# Nanobody mutants against ribosomal protein uS8

The target is small ribosomal subunit protein uS8 from a candidate division WOR-3 bacterium.

Target sequence: MDAFADFLTRIRNGFRIRQREVSAPYARMKYELARVLLEEGFISNFQVEGEGHHKRIIISLKYDEDGASVIRGIEMISRQSRRLHVGVDQIPKVIGGLGVAVLTTSRGVMTDRDARRKRVGGEPICKVW

Starting nanobody (numbered sequentially, not by an antibody scheme): QVQLQESGGGLVQAGGSLRLSCAASGRTSSLYVMGWFRQAPGKEREFVAAVSLTIRYSYNADSVKGRFTISRDNAKNTVSLQMNSLKPEDTAVYYCAANKGPDMDVNDFGYWGQGTQVTVSS

Structure prediction before any mutation:
């Protein structure tokens, strides 16, 4: 989780200074988050480069025509919550459903909307808006 | 500073349709959510619909689900509310709203328009 929190911080710092890309050492959870971010339209692309210990994930940040970041915020959901795993009826909504909570579930990493549609619960790991 | 201007209200018979528009002006690059609320006489203001300005998500209150559709055009800083199958209980002043702060809070709508009257006759 320290590495996951670092990844979110790299993304946040990157869009605050309007970087084109950010990178981090590869991890499967970072890959799954990047896939969700791309599918939801928060980033323009991502790539995995290198091999072994040098494997990295590279995120292409997305900006609108005015130069403002498409991602307005990205935060870890605290593991100090009393609910490490939530049922489908307890999945949090981000900005009334207009942002995205990302969950790990028995059926993979997915958004809060996907989890509700598939009627699965899971552990919320971050929110993006 | 952001200014919101509604248009498109009016009188319509039950079963009819109306399209409301809200144009945002000023420093609109700070906005990431716009939406609609309504207030009928003697009632509390209630949420109707909202849309993300950054991704393709929208959300409708249950009371209007299937009848109202919110949409946006990023190039125009405009959101629209298409209201179909209107009922007399949809009669209200409809307010455009937008987020003011950067924090994620369901009560974070801080910019408001002046409202536009929608009246649905039986």
């Amino acid at each position: 989780m320290d590495a996951f929190a670092d990844f979110l911080t790299r993304i946040r710092n990157g869009f605050r200074i309007r970087q084109r890309e950010v990178s981090a050492p590869y991890a499967r959870m970072k890959y799954e988050l990047a896939r969700v971010l791309l599918e939801e339209g928060f980033i323009s692309n991502f790539q995995v480069e290198g091999e072994g210990h040098h494997k990295r994930i590279i995120i292409s940040l997305k900006y609108d025509e005015d130069g403002a970041s498409v991602i307005r915020g990205i935060e870890m959901i605290s593991r100090q919550s009393r609910r490490l795993h939530v049922g489908v009826d307890q999945i949090p909504k981000v900005i009334g459903g207009l942002g995205v909570a990302v969950l790990t579930t028995s059926r993979g990493v997915m958004t809060d909307r996907d989890a509700r549609r598939k009627r699965v619960g899971g552990e919320p790991i971050c929110k993006v808006w | 500073q952001v200014q919101l201007q509604e248009s498109g209200g009016g009188l319509v018979q039950a079963g009819g349709s109306l399209r409301l528009s809200c144009a945002a002006s000023g420093r609109t690059s700070s906005l990431y959510v716009m939406g609609w609320f309504r207030q009928a006489p003697g009632k509390e203001r209630e949420f109707v619909a909202a849309v993300s300005l950054t991704i393709r998500y929208s959300y409708n209150a249950d009371s209007v689900k299937g009848r109202f559709t919110i949409s946006r055009d990023n190039a125009k800083n405009t959101v629209s509310l298409q209201m179909n199958s209107l009922k007399p209980e949809d009669t209200a002043v409809y307010y455009c709203a937008a987020n003011k702060g950067p924090d994620m809070d369901v009560n974070d709508f801080g910019y408001w328009g002046q409202g536009t009257q929608v009246t649905v006759s039986s």

All structures and binding outcomes here are computed predictions, not experimental measurements.

## 1. Ser52Thr/Tyr57Asn

In the binder's CDR2, Ser52 grazes target Leu98, while Tyr57 hydrogen-bonds to target Glu40 and lies against Leu98, Val100 and Arg113. Does Ser52Thr/Tyr57Asn undermine what the starting sequence does well?

Yes, predicted binding falls, and no reliable pose emerges. Asparagine may be too short to replace tyrosine, but the mutations cannot be judged separately.

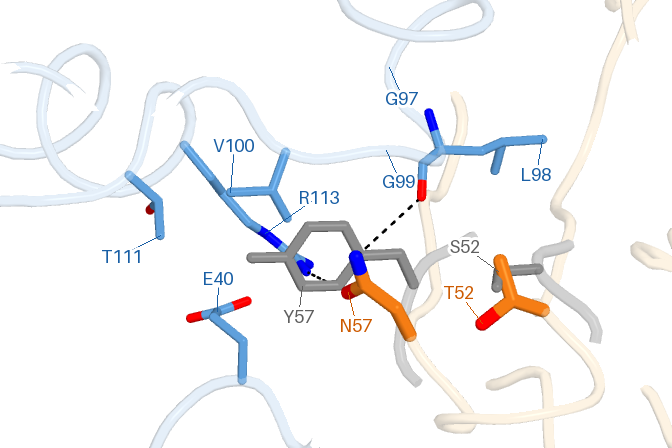
Ser52Thr/Tyr57Asn near target Glu40, Leu98 and Arg113, with old side chains gray, new ones orange and target residues blue. Throughout, dashed lines are the polar contacts of just the one model drawn; only those that persist from model to model count as bonds in the text.

## 2. Ser58Gly

Binder Ser58 brushes target Leu98 and Arg113. Does Ser58Gly favor binding or disfavor it?

The prediction disfavors it, and the mutant's placement is uncertain. Such light contacts explain little, though glycine may make CDR2 too flexible.

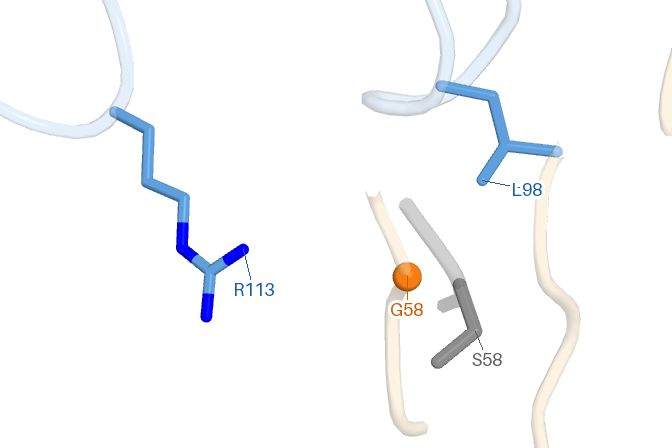
Ser58Gly beside target Leu98 and Arg113.

## 3. Thr54Asn/Tyr57Arg

Binder Thr54 rests on target Val70 and Arg72, and Tyr57 reaches target Glu40. Would Thr54Asn/Tyr57Arg be preferred over the parent sequence?

Yes, it is predicted to bind better and becomes the parent sequence. Asn54 hydrogen-bonds to the backbone of target Val70. Arg57 forms salt bridges with target Glu40 and Asp112, hydrogen-bonds to the Gly97 and Gly99 backbone, and keeps tyrosine's packing. These polar bonds plausibly outweigh repulsion from nearby target Arg113, although either mutation could be responsible.

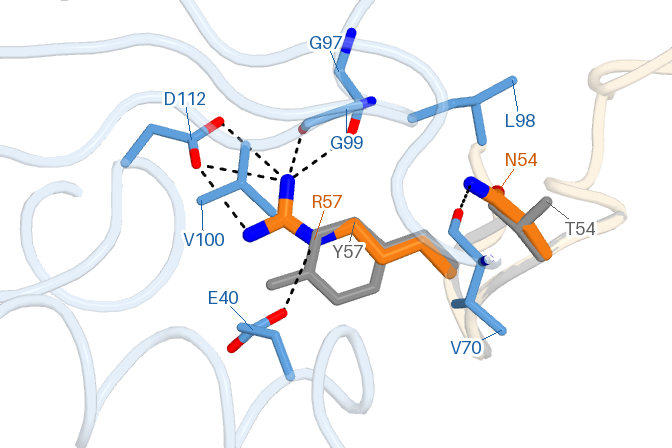
Thr54Asn/Tyr57Arg with target Glu40, Val70, Gly97, Gly99 and Asp112.

## 4. Ser52Ala

Binder Ser52 only skims target Leu98. Does Ser52Ala loosen the binder's hold?

No, the modelled hold becomes firmer, and Ala52 is carried forward. Its contact with Leu98 remains light, while the backbone of binder Ser30 gains a hydrogen bond to target Arg72. A small nonpolar group may sit more comfortably beside leucine than a hydroxyl does.

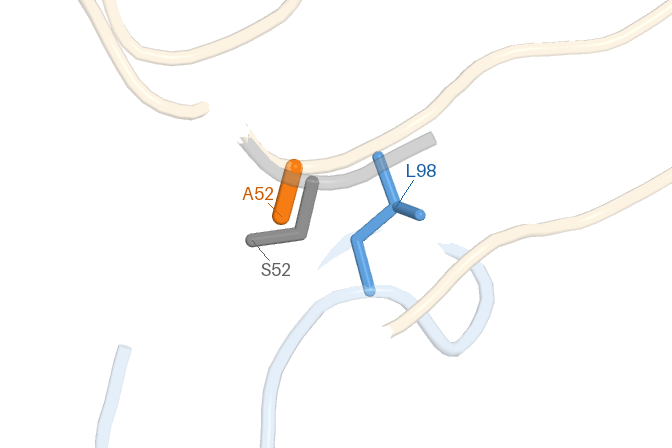
Ser52Ala next to target Leu98.

## 5. Leu31Tyr/Ala52Leu

The backbone of Leu31, in the binder's CDR1, hydrogen-bonds to target Arg72, and Ala52 sits at the edge of target Leu98. Would Leu31Tyr/Ala52Leu compromise the hold?

Yes, severely, in the prediction. Binder Leu52, Arg57 and Tyr59 gain contact with Leu98, but Tyr31 finds no lasting partner. The Ser30 bond to Arg72 disappears, and CDR3 residues Pro102 and Met104 leave target Ile95. Added bulk at either site may shift the whole binder.

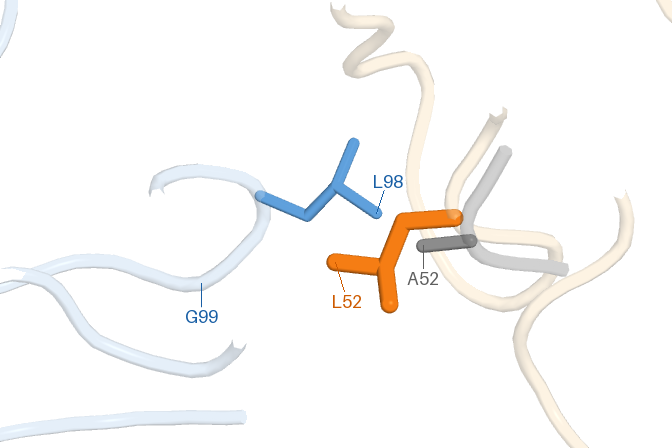
Ala52Leu with target Leu98 and Gly99.

## 6. Ser58Thr

Binder Ser58 lies lightly against target Leu98 and Arg113. True or false: Ser58Thr costs the binder some binding.

True, predicted binding drops. The Thr58 backbone does hydrogen-bond to Arg113, so the contacts do not explain the loss.

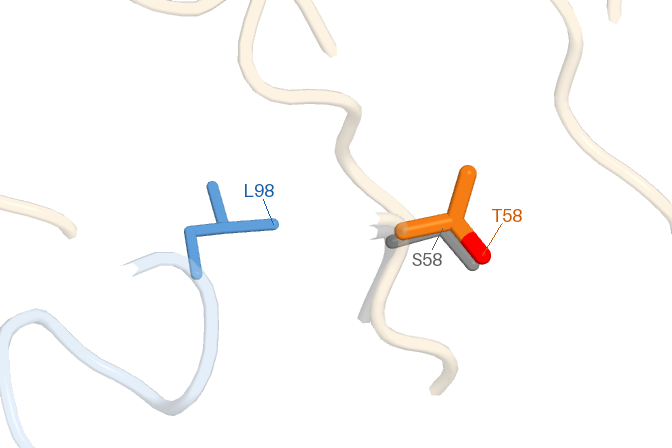
Ser58Thr near target Leu98.

## 7. Arg57Ser

Binder Arg57 links target Glu40 and Asp112 with the Gly97 and Gly99 backbone. Does Arg57Ser undermine the parent sequence's grip?

Yes, the computed loss is large. Ser57 touches target Leu98 and hydrogen-bonds to its backbone, but the salt bridges vanish. Serine presumably lacks both the reach and the charge this site needs.

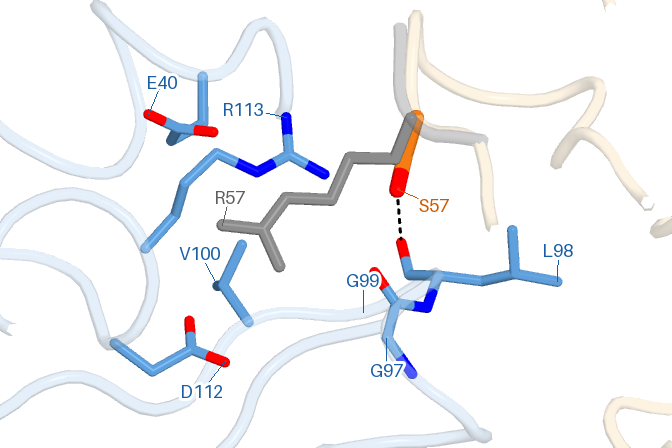
Arg57Ser with target Glu40, Gly97, Leu98, Gly99 and Asp112.

## 8. Arg57Lys

Besides its polar bonds, binder Arg57 lies along target Leu98, Val100 and Arg113. Does Arg57Lys, which keeps the charge, favor binding or disfavor it?

The prediction strongly disfavors it. Lys57 retains only the salt bridge to target Glu40, and binder Ser30 loses its bond to target Arg72. Charge alone seems insufficient: arginine's flat guanidinium group can bond in several directions across a wider span than lysine's amine.

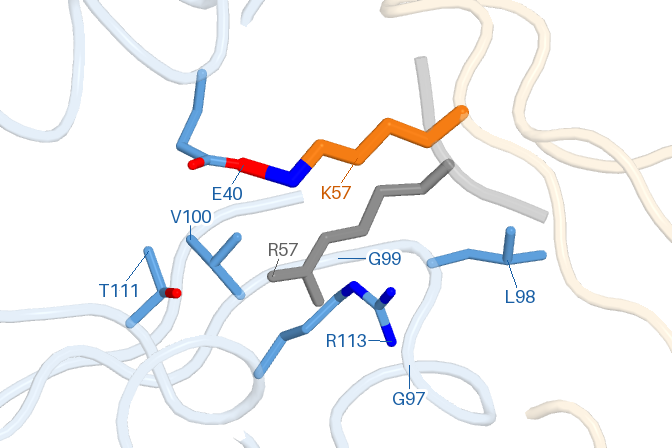
Arg57Lys with target Glu40, Gly97, Gly99 and Val100.

## 9. Ser30Met/Asn54Asp

Binder Ser30 bonds through its backbone to target Arg72, and Asn54 bonds to the backbone of target Val70. Would Ser30Met/Asn54Asp be preferred for engaging the target?

No, the parent sequence is predicted to bind far better, and the mutant has no dependable pose. Aspartate lacks asparagine's hydrogen-bond donor and methionine adds bulk, so either could be the cause.

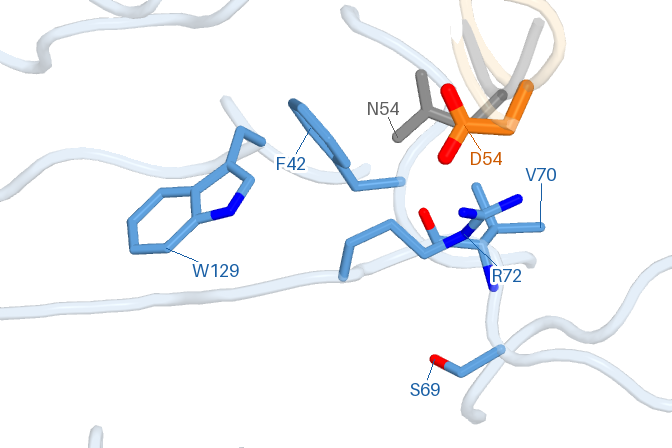
Asn54Asp, laid onto the parent sequence's pose, near target Phe42, Val70 and Arg72.

## 10. Ala50Glu

Binder Ala50, in CDR2, makes marginal contact with target Leu98. Does Ala50Glu reduce how well the binder holds on?

Yes, the modelled hold is greatly reduced. Glu50 presses against Leu98, and binder Tyr59 gains contacts with target Gly97 and Leu98. Meanwhile, binder Ser30 releases target Arg72, and Pro102 and Met104 release target Ile95. A larger, charged group beside the hydrophobic leucine probably displaces the binder, much as in mutant 5.

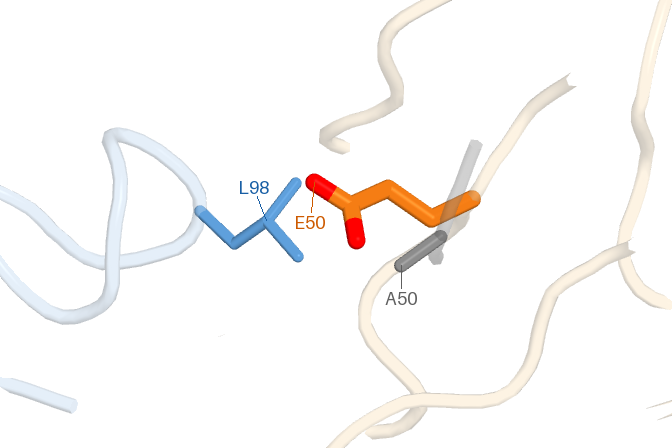
Ala50Glu beside target Leu98.

## 11. Val33Ala/Asn54Ile

Val33, in the binder's CDR1, rests against target Leu98, and Asn54 bonds to the target's Val70 backbone. Is Val33Ala/Asn54Ile likely to compromise the hold?

Yes, the computed hold weakens. Ala33 hardly reaches Leu98, Ile54 touches Val70 without the hydrogen bond, and binder Pro102 loses target Ile95. Lost packing, the lost bond or both may be responsible.

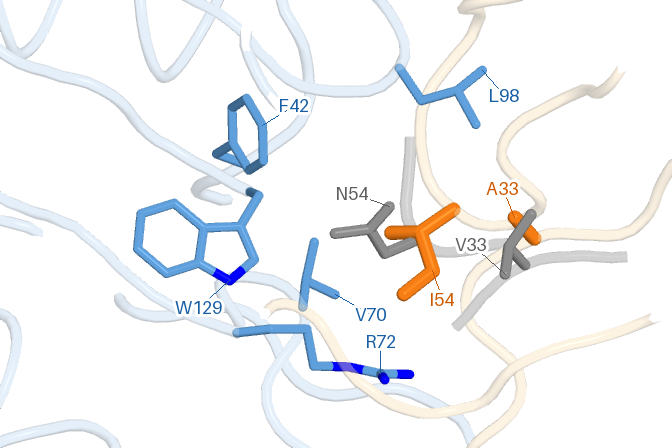
Val33Ala/Asn54Ile with target Val70, Arg72 and Leu98.

## 12. Val51Phe/Arg57Ile

Binder Val51 grazes target Leu98, while Arg57 pairs with target Glu40 and Asp112. True or false: Val51Phe/Arg57Ile gives up some binding.

True, much of the predicted binding is lost, and no convincing pose appears. Isoleucine cannot make arginine's polar bonds, which fits mutants 7 and 8, though the bulky Phe51 may also contribute.

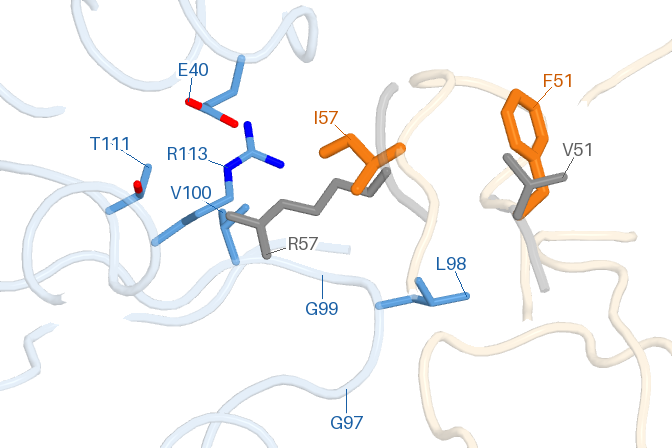
Val51Phe/Arg57Ile with target Glu40, Leu98 and Val100.

## 13. Tyr32Lys/Ile55Lys

Binder Tyr32 lies against target Arg72, Ile95 and Trp129, and Ile55 meets target Phe42. Does Tyr32Lys/Ile55Lys undermine what the parent sequence does well?

Yes, predicted binding falls sharply, with no trustworthy pose. Both mutations bring charge to largely hydrophobic contacts, and Lys32 may also repel Arg72. Their separate effects are unknown.

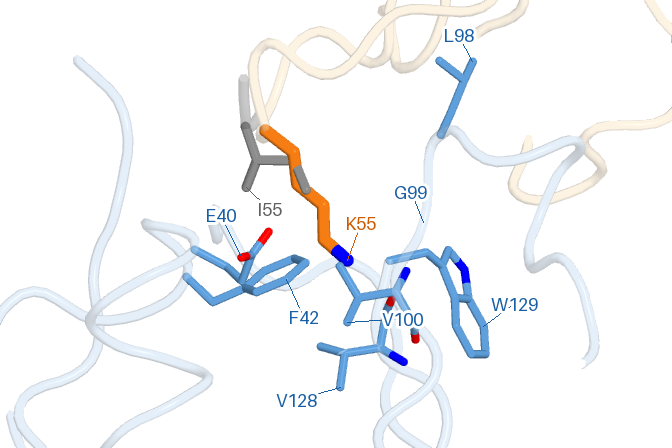
Ile55Lys, laid onto the parent sequence's pose, near target Glu40, Phe42 and Trp129.

## 14. Tyr59Ser

Tyr59, in the binder's CDR2, leans on target Gly96. Does Tyr59Ser favor binding or disfavor it?

The prediction strongly favors it, and Ser59 joins the parent sequence. Serine hydrogen-bonds to the Gly96 backbone. In CDR3, Met104 now meets Gly96 too, and the Lys100 backbone bonds to target Arg72. Glycine leaves the target's backbone exposed, so a short polar side chain probably fits better than a ring and lets CDR3 settle closer.

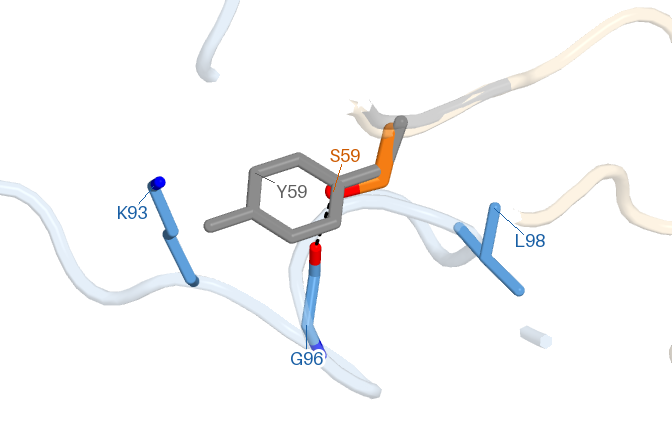
Tyr59Ser with target Lys93, Gly96 and Leu98.

## 15. Ser29Asn

Ser29, in the binder's CDR1, touches target Asp66. Would Ser29Asn be preferred over the parent sequence?

No, their predicted binding is about the same, so Ser29 stays. Asn29 makes the same contact, suggesting that either small polar residue serves here.

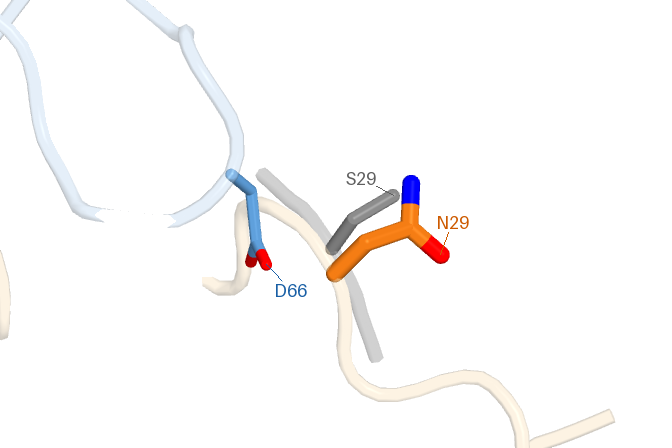
Ser29Asn beside target Asp66.

## 16. Arg57Lys/Ser58Asp

Binder Arg57 bridges target Glu40 and Asp112, and the Ser58 backbone now hydrogen-bonds to target Arg113. Does Arg57Lys/Ser58Asp loosen the hold?

Yes, the modelled hold is far weaker. Lys57 merely rests on target Leu98, Asp58 only grazes it, and binder Met104 leaves target Gly96. Despite its opposite charge, Asp58 does not pair with Arg113. Lys57 alone causes a large predicted loss in mutant 8, so the aspartate's share is unclear.

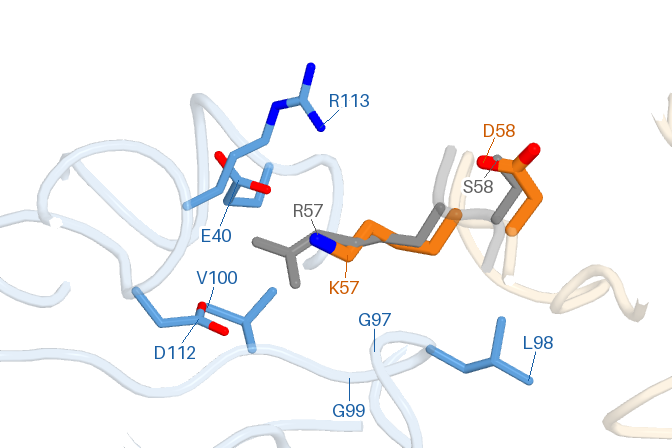
Arg57Lys/Ser58Asp with target Glu40, Leu98, Asp112 and Arg113.

## The resulting design

The best design is mutant 14, which carries Ser52Ala/Thr54Asn/Tyr57Arg/Tyr59Ser. It is predicted to bind far better than the starting nanobody, with a confidently modelled interface.

Final sequence: QVQLQESGGGLVQAGGSLRLSCAASGRTSSLYVMGWFRQAPGKEREFVAAVALNIRRSSNADSVKGRFTISRDNAKNTVSLQMNSLKPEDTAVYYCAANKGPDMDVNDFGYWGQGTQVTVSS

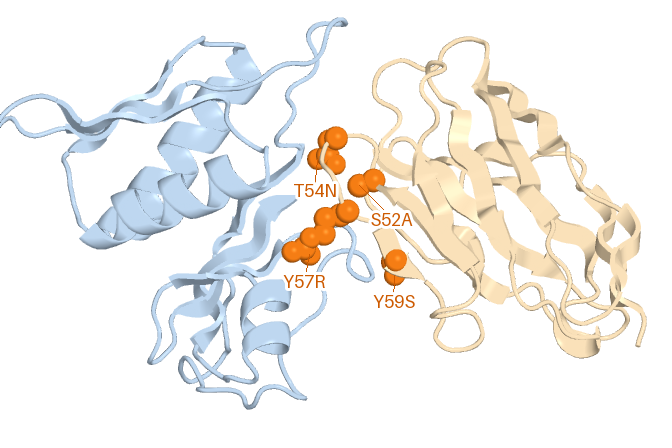
The whole final complex, with the target pale blue, the binder pale orange and side chains that differ from the start as orange spheres.

## What the target wants

The predictions favor a binder that surrounds the target's Ile95–Gly99 loop and bonds to its backbone. The clearest preferences are arginine at binder position 57, reaching target Glu40 and Asp112, and serine at 59, bonding to target Gly96. Beside target Leu98, they favor alanine at binder positions 50 and 52, and serine rather than glycine or threonine at 58.

Other preferences are less certain because they are not tested singly. Binder Asn54 bonds to the target's Val70 backbone, while Tyr32, Val33, Ile55, Pro102 and Met104 cover the hydrophobic surface of target Phe42, Ile95, Leu98 and Trp129. The backbone of binder Ser30 and Lys100 holds target Arg72, and position 29 accepts serine or asparagine.

The predictions argue against replacing Arg57, even with lysine, and against crowding Leu98 or placing charge on the hydrophobic contacts. A new local contact is a poor trade when the binder loses its hold on target Arg72 and Ile95.